The target was a bacterial phosphoribosyltransferase domain-containing protein.

Target sequence: MEDFEVKCSGSKIYFKNREDAAHKLIEILPIEKMRLEDWTVVASSFGGFSIAKIIAKKLDAQFKILFTEKVLAPNNEECEIAIVTESEEVVIHEELARSFDLSLDFIYSKSKYVYESMILNKLSKFRSGERIKDIKDKNILLVDEGLNTGLTMMACIKTAINLGAKSVSVAIPILPNASIQTIESIADDLYYVESLDHFISINYYYNELEEVTFEDIKNIKDK

Starting nanobody, numbered sequentially along the chain: QLQLVESGGGLVQAGGSMRLSCAASGTLTPKSMGWHRQAPGKQRELVARILKDVTYYDDSVKGRFTISRDNTKNTVYLQMNSLKVEDTAVYYCAANVGKGLGSEDDVDYWGQGTQVTVSS

In silico complex, binder last:
């Protein structure tokens, strides 16, 4: 008999908020070892920003954010067919792209459009047009608030590798069990607090998970 | 254990091309493989590496060098095009079997090195 049976209303909360998730990740990370090494903590999304910042402070490590954008299926803004990163790395959801009968040429063309219209704008406003720096030869810890498909995280892992990272590890409060092997196949280490067989959506497992906008991130940077 | 054997180095004119090979043999299968180089009087630097289908290239060689890997032969290749005099160095094959991507001081296995000399 497991003690985490169904709650009233049929939901289970694992984290109060992002701060709680960050502290729970810290409890399982090899903090003392990592503090003796040269780490850079990188948020892989706006939602992961505050979590990554808290972890970076605990590690006395550099803190950065890696910008990505979703490439959506035609006429379906809920279907992510690819993710593009600020280094123009593209990760395609191959089965979904096939179900929409989309050519690789189409997906890469749309990815370039999304990069130029959305990512370049973020770079201009946040980092004066510069792409992320100082990844080469660093131990990179990628952090997000959770995973759904894992596509964004895979794109960030590949970007960090492409930029010359010494190692790439991932810290995620909660993710679907189905994502673990995929992430572990290209990352050095994967750290998580909870993994679930039946994963609904990230916000379902947080009591508070407010949307984090680009303006929110910019306001934190300016302080 | 793992042994790395480089081949393909030599003398080449600026603007020319050269292909380096590195065969890995032994009881271990490397996770990542790559190439470092050391010019006279300089420190060894990462040139290129490959993990599955993801590659890294130093900015100084991007667009000119291509790394590829034949997993059936456990061999990694470095195709070097548009060579410049500043590419002159001893090139070392590198492999990692555990954690890490084989950056500088974090390489599990090294080859013996092969000299590449680019003349003007």
């Amino acid at each position: 008999m497991e003690d985490f049976e169904v709650k009233c209303s049929g939901s289970k909360i694992y984290f109060k908020n992002r701060e709680d998730a960050a502290h729970k990740l810290i409890e399982i990370l090899p903090i003392e070892k990592m503090r003796l090494e040269d780490w850079t903590v990188v948020a892989s999304s706006f939602g992961g920003f505050s979590i990554a910042k808290i972890i970076a402070k605990k590690l006395d490590a550099q803190f950065k954010i890696l910008f990505t954008e979703k490439v959506l299926a035609p006429n379906n803004e809920e279907c992510e067919i690819a993710i593009v990163t600020e280094s123009e790395e593209v990760v395609i959801h191959e089965e979904l792209a096939r179900s929409f009968d989309l050519s690789l040429d189409f997906i890469y063309s749309k990815s370039k459009y999304v990069y130029e219209s959305m990512i370049l704008n973020k770079l201009s406003k946040f980092r004066s047009g510069e792409r992320i720096k100082d990844i080469k030869d660093k131990n990179i810890l990628l952090v997000d608030e959770g995973l759904n498909t894992g596509l964004t995280m895979m794109a960030c892992i590949k970007t960090a590798i492409n930029l010359g990272a010494k190692s790439v590890s991932v810290a995620i409060p909660i993710l679907p069990n189905a994502s673990i092997q995929t992430i572990e196949s290209i990352a050095d280490d994967l750290y998580y607090v909870e993994s679930l067989d039946h994963f609904i959506s990230i916000n379902y497992y947080y009591n508070e998970l407010e949307e984090v906008t680009f303006e929110d991130i910019k306001n934190i940077k300016d302080k | 254990q793992l042994q790395l054997v480089e081949s393909g180095g030599g003398l080449v004119q600026a603007g020319g091309s050269m292909r380096l090979s590195c065969a890995a043999s032994g009881t271990l299968t490397p996770k990542s493989m790559g190439w470092h180089r050391q010019a006279p009087g300089k420190q060894r630097e990462l040139v290129a590496r490959i993990l599955k289908d993801v590659t890294y290239y130093d900015d100084s060689v991007k667009g000119r060098f291509t790394i590829s890997r034949d997993n059936t032969k456990n061999t990694v290749y470095l195709q070097m095009n548009s060579l410049k005099v500043e590419d002159t160095a001893v090139y070392y094959c590198a492999a990692n079997v555990g954690k890490g991507l084989g950056s500088e001081d974090d390489v599990d296995y090294w080859g013996q090195g092969t000299q590449v000399t680019v003349s003007s």

Every structure and every judgment of binding here came from computation, and none from experiment.

The first round tested Y56V in the nanobody's CDR2. In the starting design, which served as the first parent, Y56 lay against target residues L163 and G164, where a helix gives way to a loop. The variant ranked lower. It could not be placed on the target with confidence, so its contacts were unknown. Valine is hydrophobic but much shorter than tyrosine, and it probably could not reach the surface that the ring had covered.

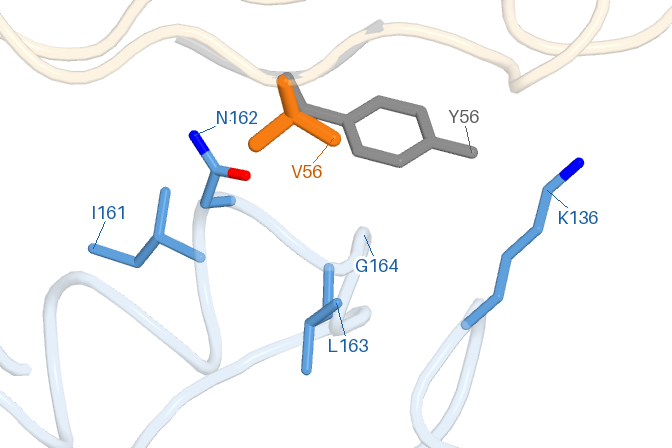
Y56V laid onto the parent's pose near target residues I161, N162, L163 and G164, with the old side chain in gray, the new one in orange and the target's residues in blue. Here and below, any dashes link polar atoms that lie close in one sampled model; the text counts only contacts that most of the models share.

Round two made K31R in CDR1, where the lysine formed a salt bridge with target D188. This variant was expected to be a far stronger binder, and it became the parent. R31 kept the salt bridge and added a hydrogen bond to the backbone of target I186. Arginine spreads its charge over a broad group with several hydrogen-bond donors, which likely let it engage the acid and the neighboring helix end at once.

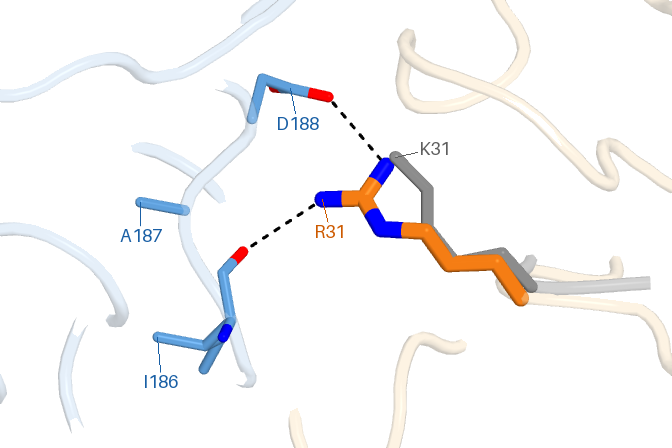
K31R beside target residues I186, A187 and D188.

Next came L51T, at a CDR2 leucine that rested on target I186 in the parent. The mutation was predicted to be very harmful and was dropped. No reliable pose emerged. Threonine is shorter and carries a hydroxyl, so a plausible cause was the loss of close nonpolar contact with the target's isoleucine.

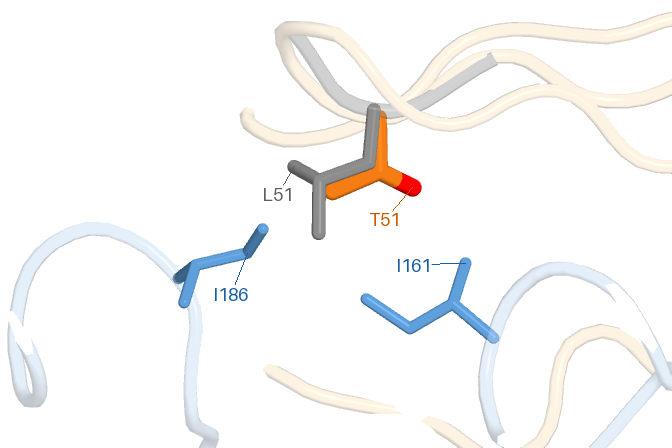
L51T overlaid on the parent's pose, with target residues I161 and I186.

V54T, in round four, altered a CDR2 valine that sat against K158 and I161 on a target helix. It ranked far below the parent. T54 still touched both residues, so the contacts alone did not explain the drop. The two side chains have nearly the same shape, which pointed to polarity: a hydroxyl pressed against I161 and the hydrocarbon stem of K158 may have given up water without finding a new partner.

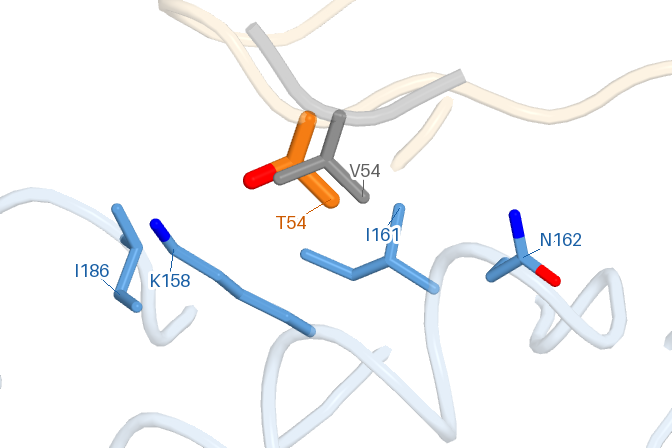
V54T among target residues K158, I161, N162 and I186.

Round five moved to CDR3 with S103K. The serine had only grazed target D137 and K166. The result was expected to be a much weaker binder. K103 lay against D137 and formed a salt bridge with it, but several CDR2 contacts disappeared. Binder R49 lost its hydrogen bond to the backbone of target I161 and its contact with G164, and binder T55 lost its backbone hydrogen bond to target N162. The new ion pair may have pulled the nanobody out of a more valuable fit elsewhere.

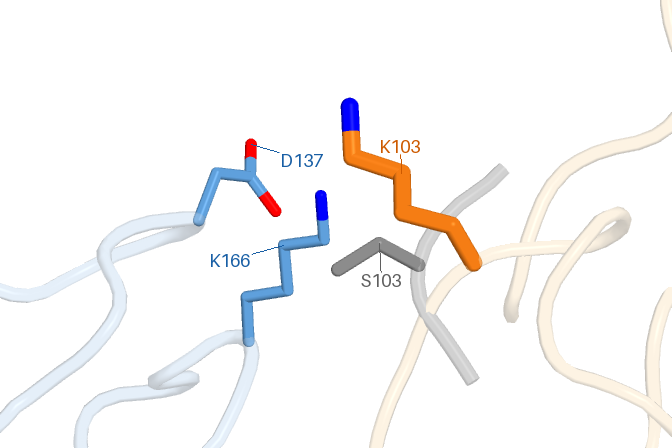
S103K with target residues D137 and K166.

In round six the mutation was L101S. This CDR3 leucine nestled among target I161, A165, K166 and S167, while its backbone hydrogen-bonded to that of K166. Serine ranked far lower, and the model found no convincing way to seat the variant. Although serine has the same backbone groups, its small polar side chain presumably left the site unfilled and the backbone pairing unsupported.

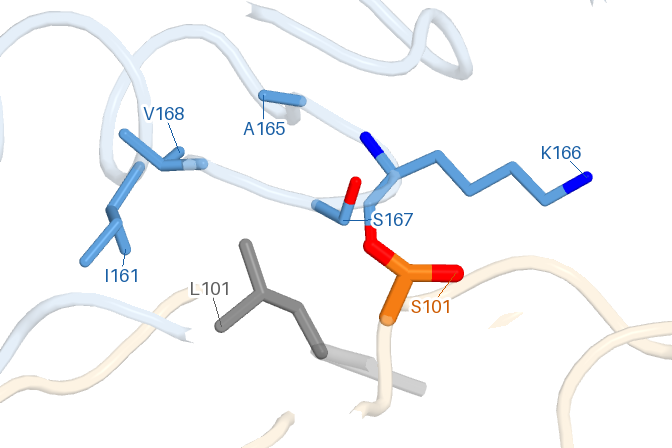
L101S surrounded by target residues I161, A165, K166, S167 and V168.

D106N followed, at a CDR3 aspartate that leaned on target K166. The prediction was that it would do considerable harm, and the variant's pose was too uncertain to interpret. Asparagine keeps roughly the size of aspartate while removing its charge. Attraction to the lysine therefore seemed to matter, even though D106 formed no salt bridge in this parent.

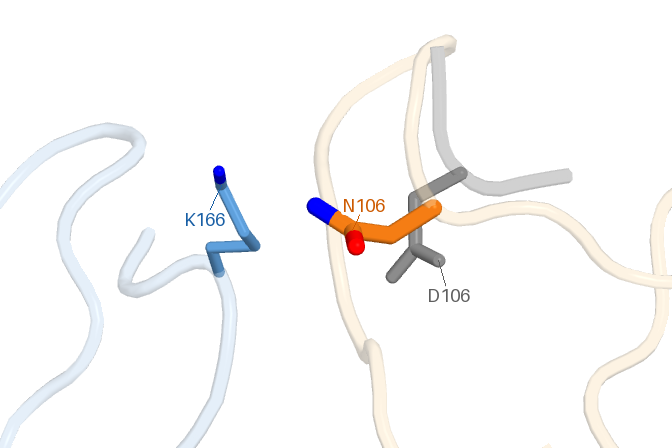
D106N next to target K166.

Round eight tried D105E at the adjacent aspartate, which made only glancing contact with target K166. The variant ranked lower, leaving the K31R design as the parent. E105 had no consistent target partner. In addition, binder D106 came away from K166, and binder T55 lost its hydrogen bond to target N162. Since the charge was unchanged, the extra methylene probably disturbed the way the loop sat.

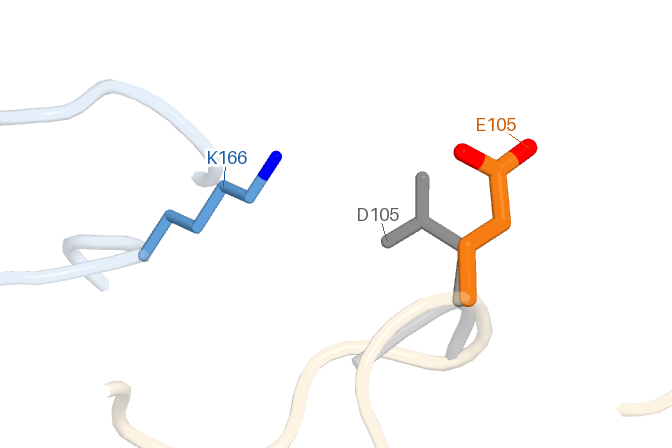
D105E and target K166.

Round nine returned to CDR2 for K52L, replacing a lysine that hydrogen-bonded to target S185. The mutation was predicted to be helpful, and K31R/K52L became the parent. L52 gave up the hydrogen bond and settled on target I186, which binder L51 also touched. An exposed hydrogen bond must compete with water, so covering more of the isoleucine was likely the better trade.

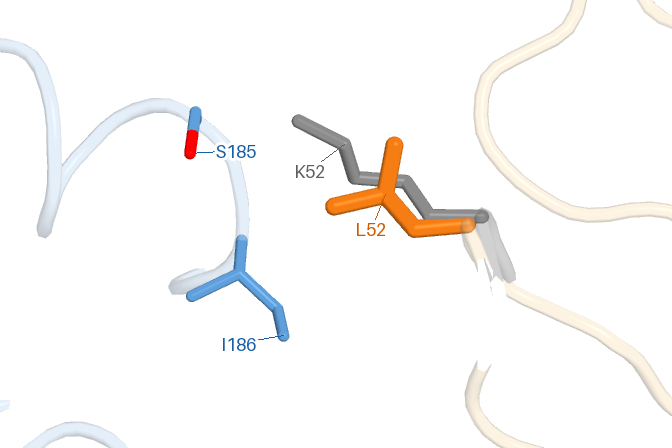
K52L beside target residues S185 and I186.

K99E, in round ten, reversed the charge of a CDR3 lysine that lay along target D189 and formed a salt bridge with it. A much weaker binder was expected, and no trustworthy pose was obtained. Glutamate would remove the ion pair and put an acid near both D188 and D189 of the target, making repulsion a likely added cost.

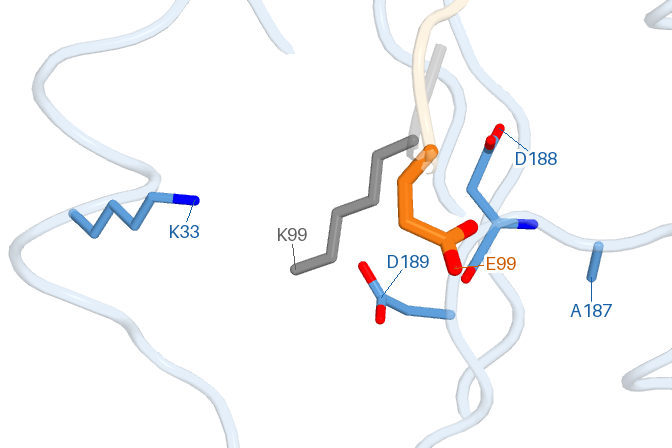
K99E placed on the parent's pose, with target residues K33, A187, D188 and D189.

Round eleven tested K99Y, exchanging the same partner of target D189 for a neutral aromatic residue. This too ranked far lower and left the placement unresolved. Tyrosine brings no negative charge, so repulsion could not account for both results. Together they suggested that the position needed the lysine's positive charge, perhaps along with its flexible reach.

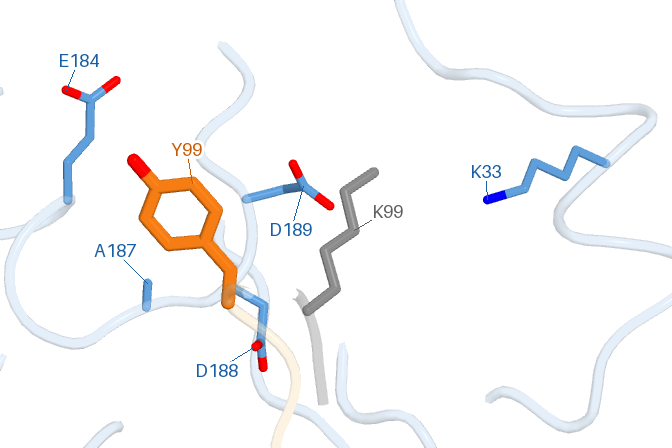
K99Y superimposed on the parent's pose, with target residues K33, E184, A187, D188 and D189.

The twelfth round made L52D at the binder leucine that rested on target I186. It was predicted to be severely harmful, and the complex could not be modelled with confidence. Aspartate offers little nonpolar surface and is costly to strip of water, so it probably made a poor neighbor for an isoleucine. That reading agreed with leucine's earlier advantage over lysine.

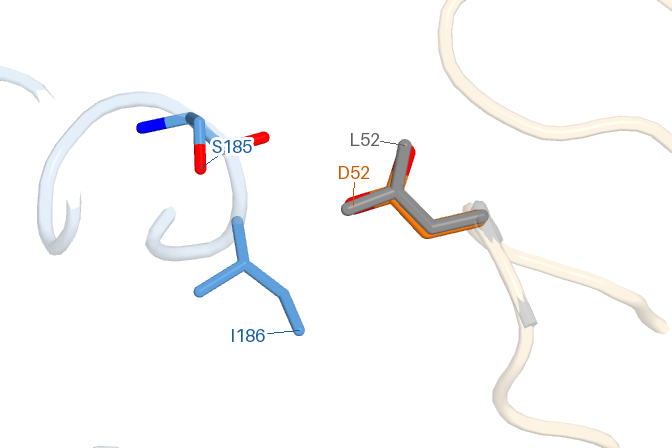
L52D laid onto the parent's pose near target residues S185 and I186.

R31K then restored the starting residue in CDR1. In the parent, R31 lay against target D188, formed a salt bridge with it and hydrogen-bonded to the backbone of I186. The reversion ranked far lower. K31 held none of those contacts and instead bonded to the backbone of target E184. As in round two, positive charge alone appeared insufficient without arginine's shape and extra donors.

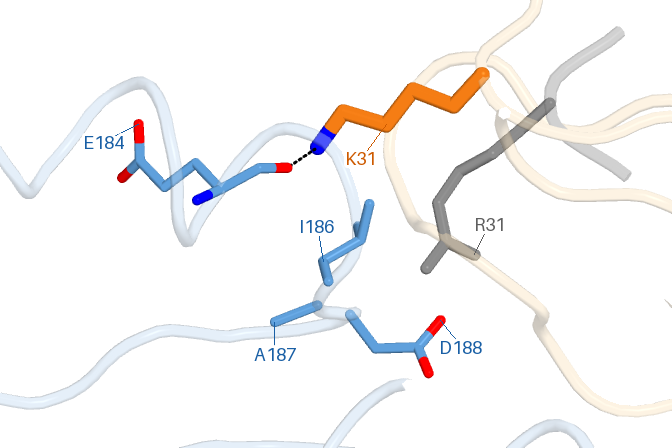
R31K with target residues E184, I186, A187 and D188.

Round fourteen introduced L52F, putting an aromatic ring in place of the leucine on target I186. The variant was expected to be a weaker binder and was not kept. F52 touched both S185 and I186 of the target, but binder L51 lost its own contact with I186. The ring seemed to crowd out its neighbor, though the penalty was milder than that for aspartate.

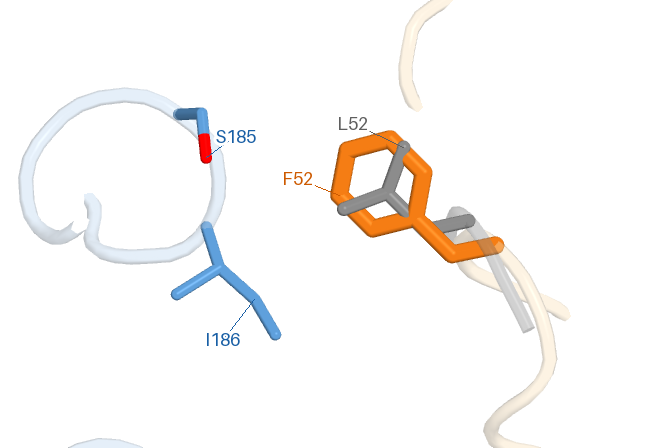
L52F near target residues S185 and I186.

In round fifteen, N96V changed a CDR3 asparagine that had no persistent contact with the target. The variant ranked higher and was carried forward. V96 had no steady target partner either, but binder D106 gained a salt bridge with target K166. The effect was presumably indirect: valine favors an extended backbone and may have steadied the base of CDR3, positioning the aspartate better.

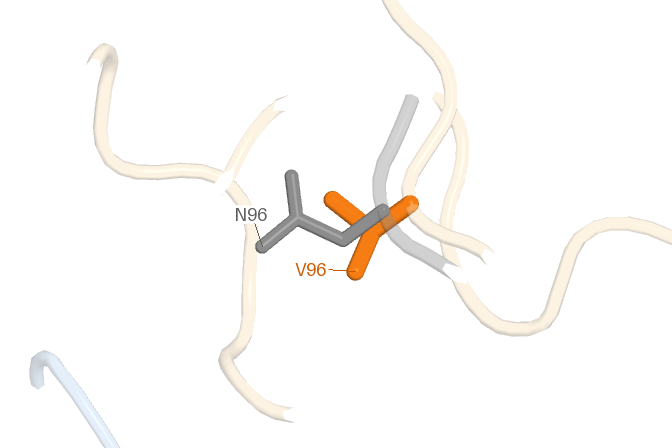
N96V, with no target residue close enough to be drawn.

The best design overall was K31R/K52L/N96V, which ranked far above the start and had a confidently predicted interface.

Its sequence: QLQLVESGGGLVQAGGSMRLSCAASGTLTPRSMGWHRQAPGKQRELVARILLDVTYYDDSVKGRFTISRDNTKNTVYLQMNSLKVEDTAVYYCAAVVGKGLGSEDDVDYWGQGTQVTVSS

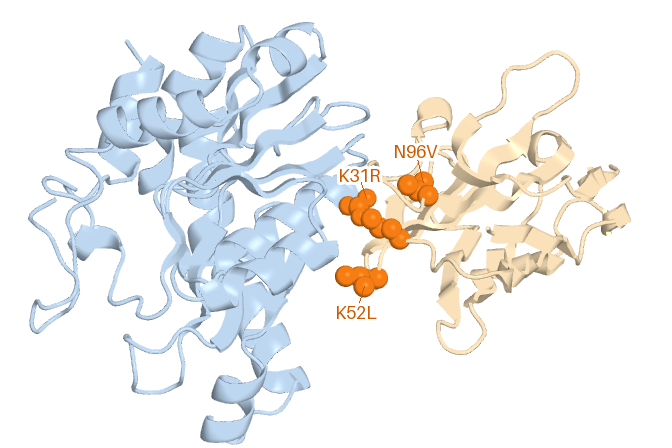
The whole final complex, with the target in pale blue, the binder in pale orange and the side chains of K31R/K52L/N96V as orange spheres.

Taken together, the predictions favored a binder that matched the target's charged loops and covered its two isoleucines, I161 and I186. Target D188 and D189 called for positive partners, with arginine at binder position 31 and lysine at 99. Target K166 suited the aspartates at 105 and 106, both of which formed salt bridges with it in the best design, while valine at 96 appeared to help from outside the interface. The preferred packing came from leucines at 51 and 52 on target I186, valine at 54 against K158 and I161, tyrosine at 56 over L163 and G164, and leucine at 101 between I161 and the stretch from A165 to S167. Binder R49, T55 and G100 supplied hydrogen bonds involving backbone atoms, and D53 paired with target K158, but none of these was varied.

The predictions disfavored polar replacements at the nonpolar contacts, a short side chain at 56, a bulky ring at 52, and loss of the existing charge at 99 or 106. Even conservative exchanges, such as lysine at 31 or glutamate at 105, ranked lower. So did lysine at 103, whose new salt bridge came with the loss of CDR2 contacts, a reason to judge any added contact by what happens across the rest of the modelled interface.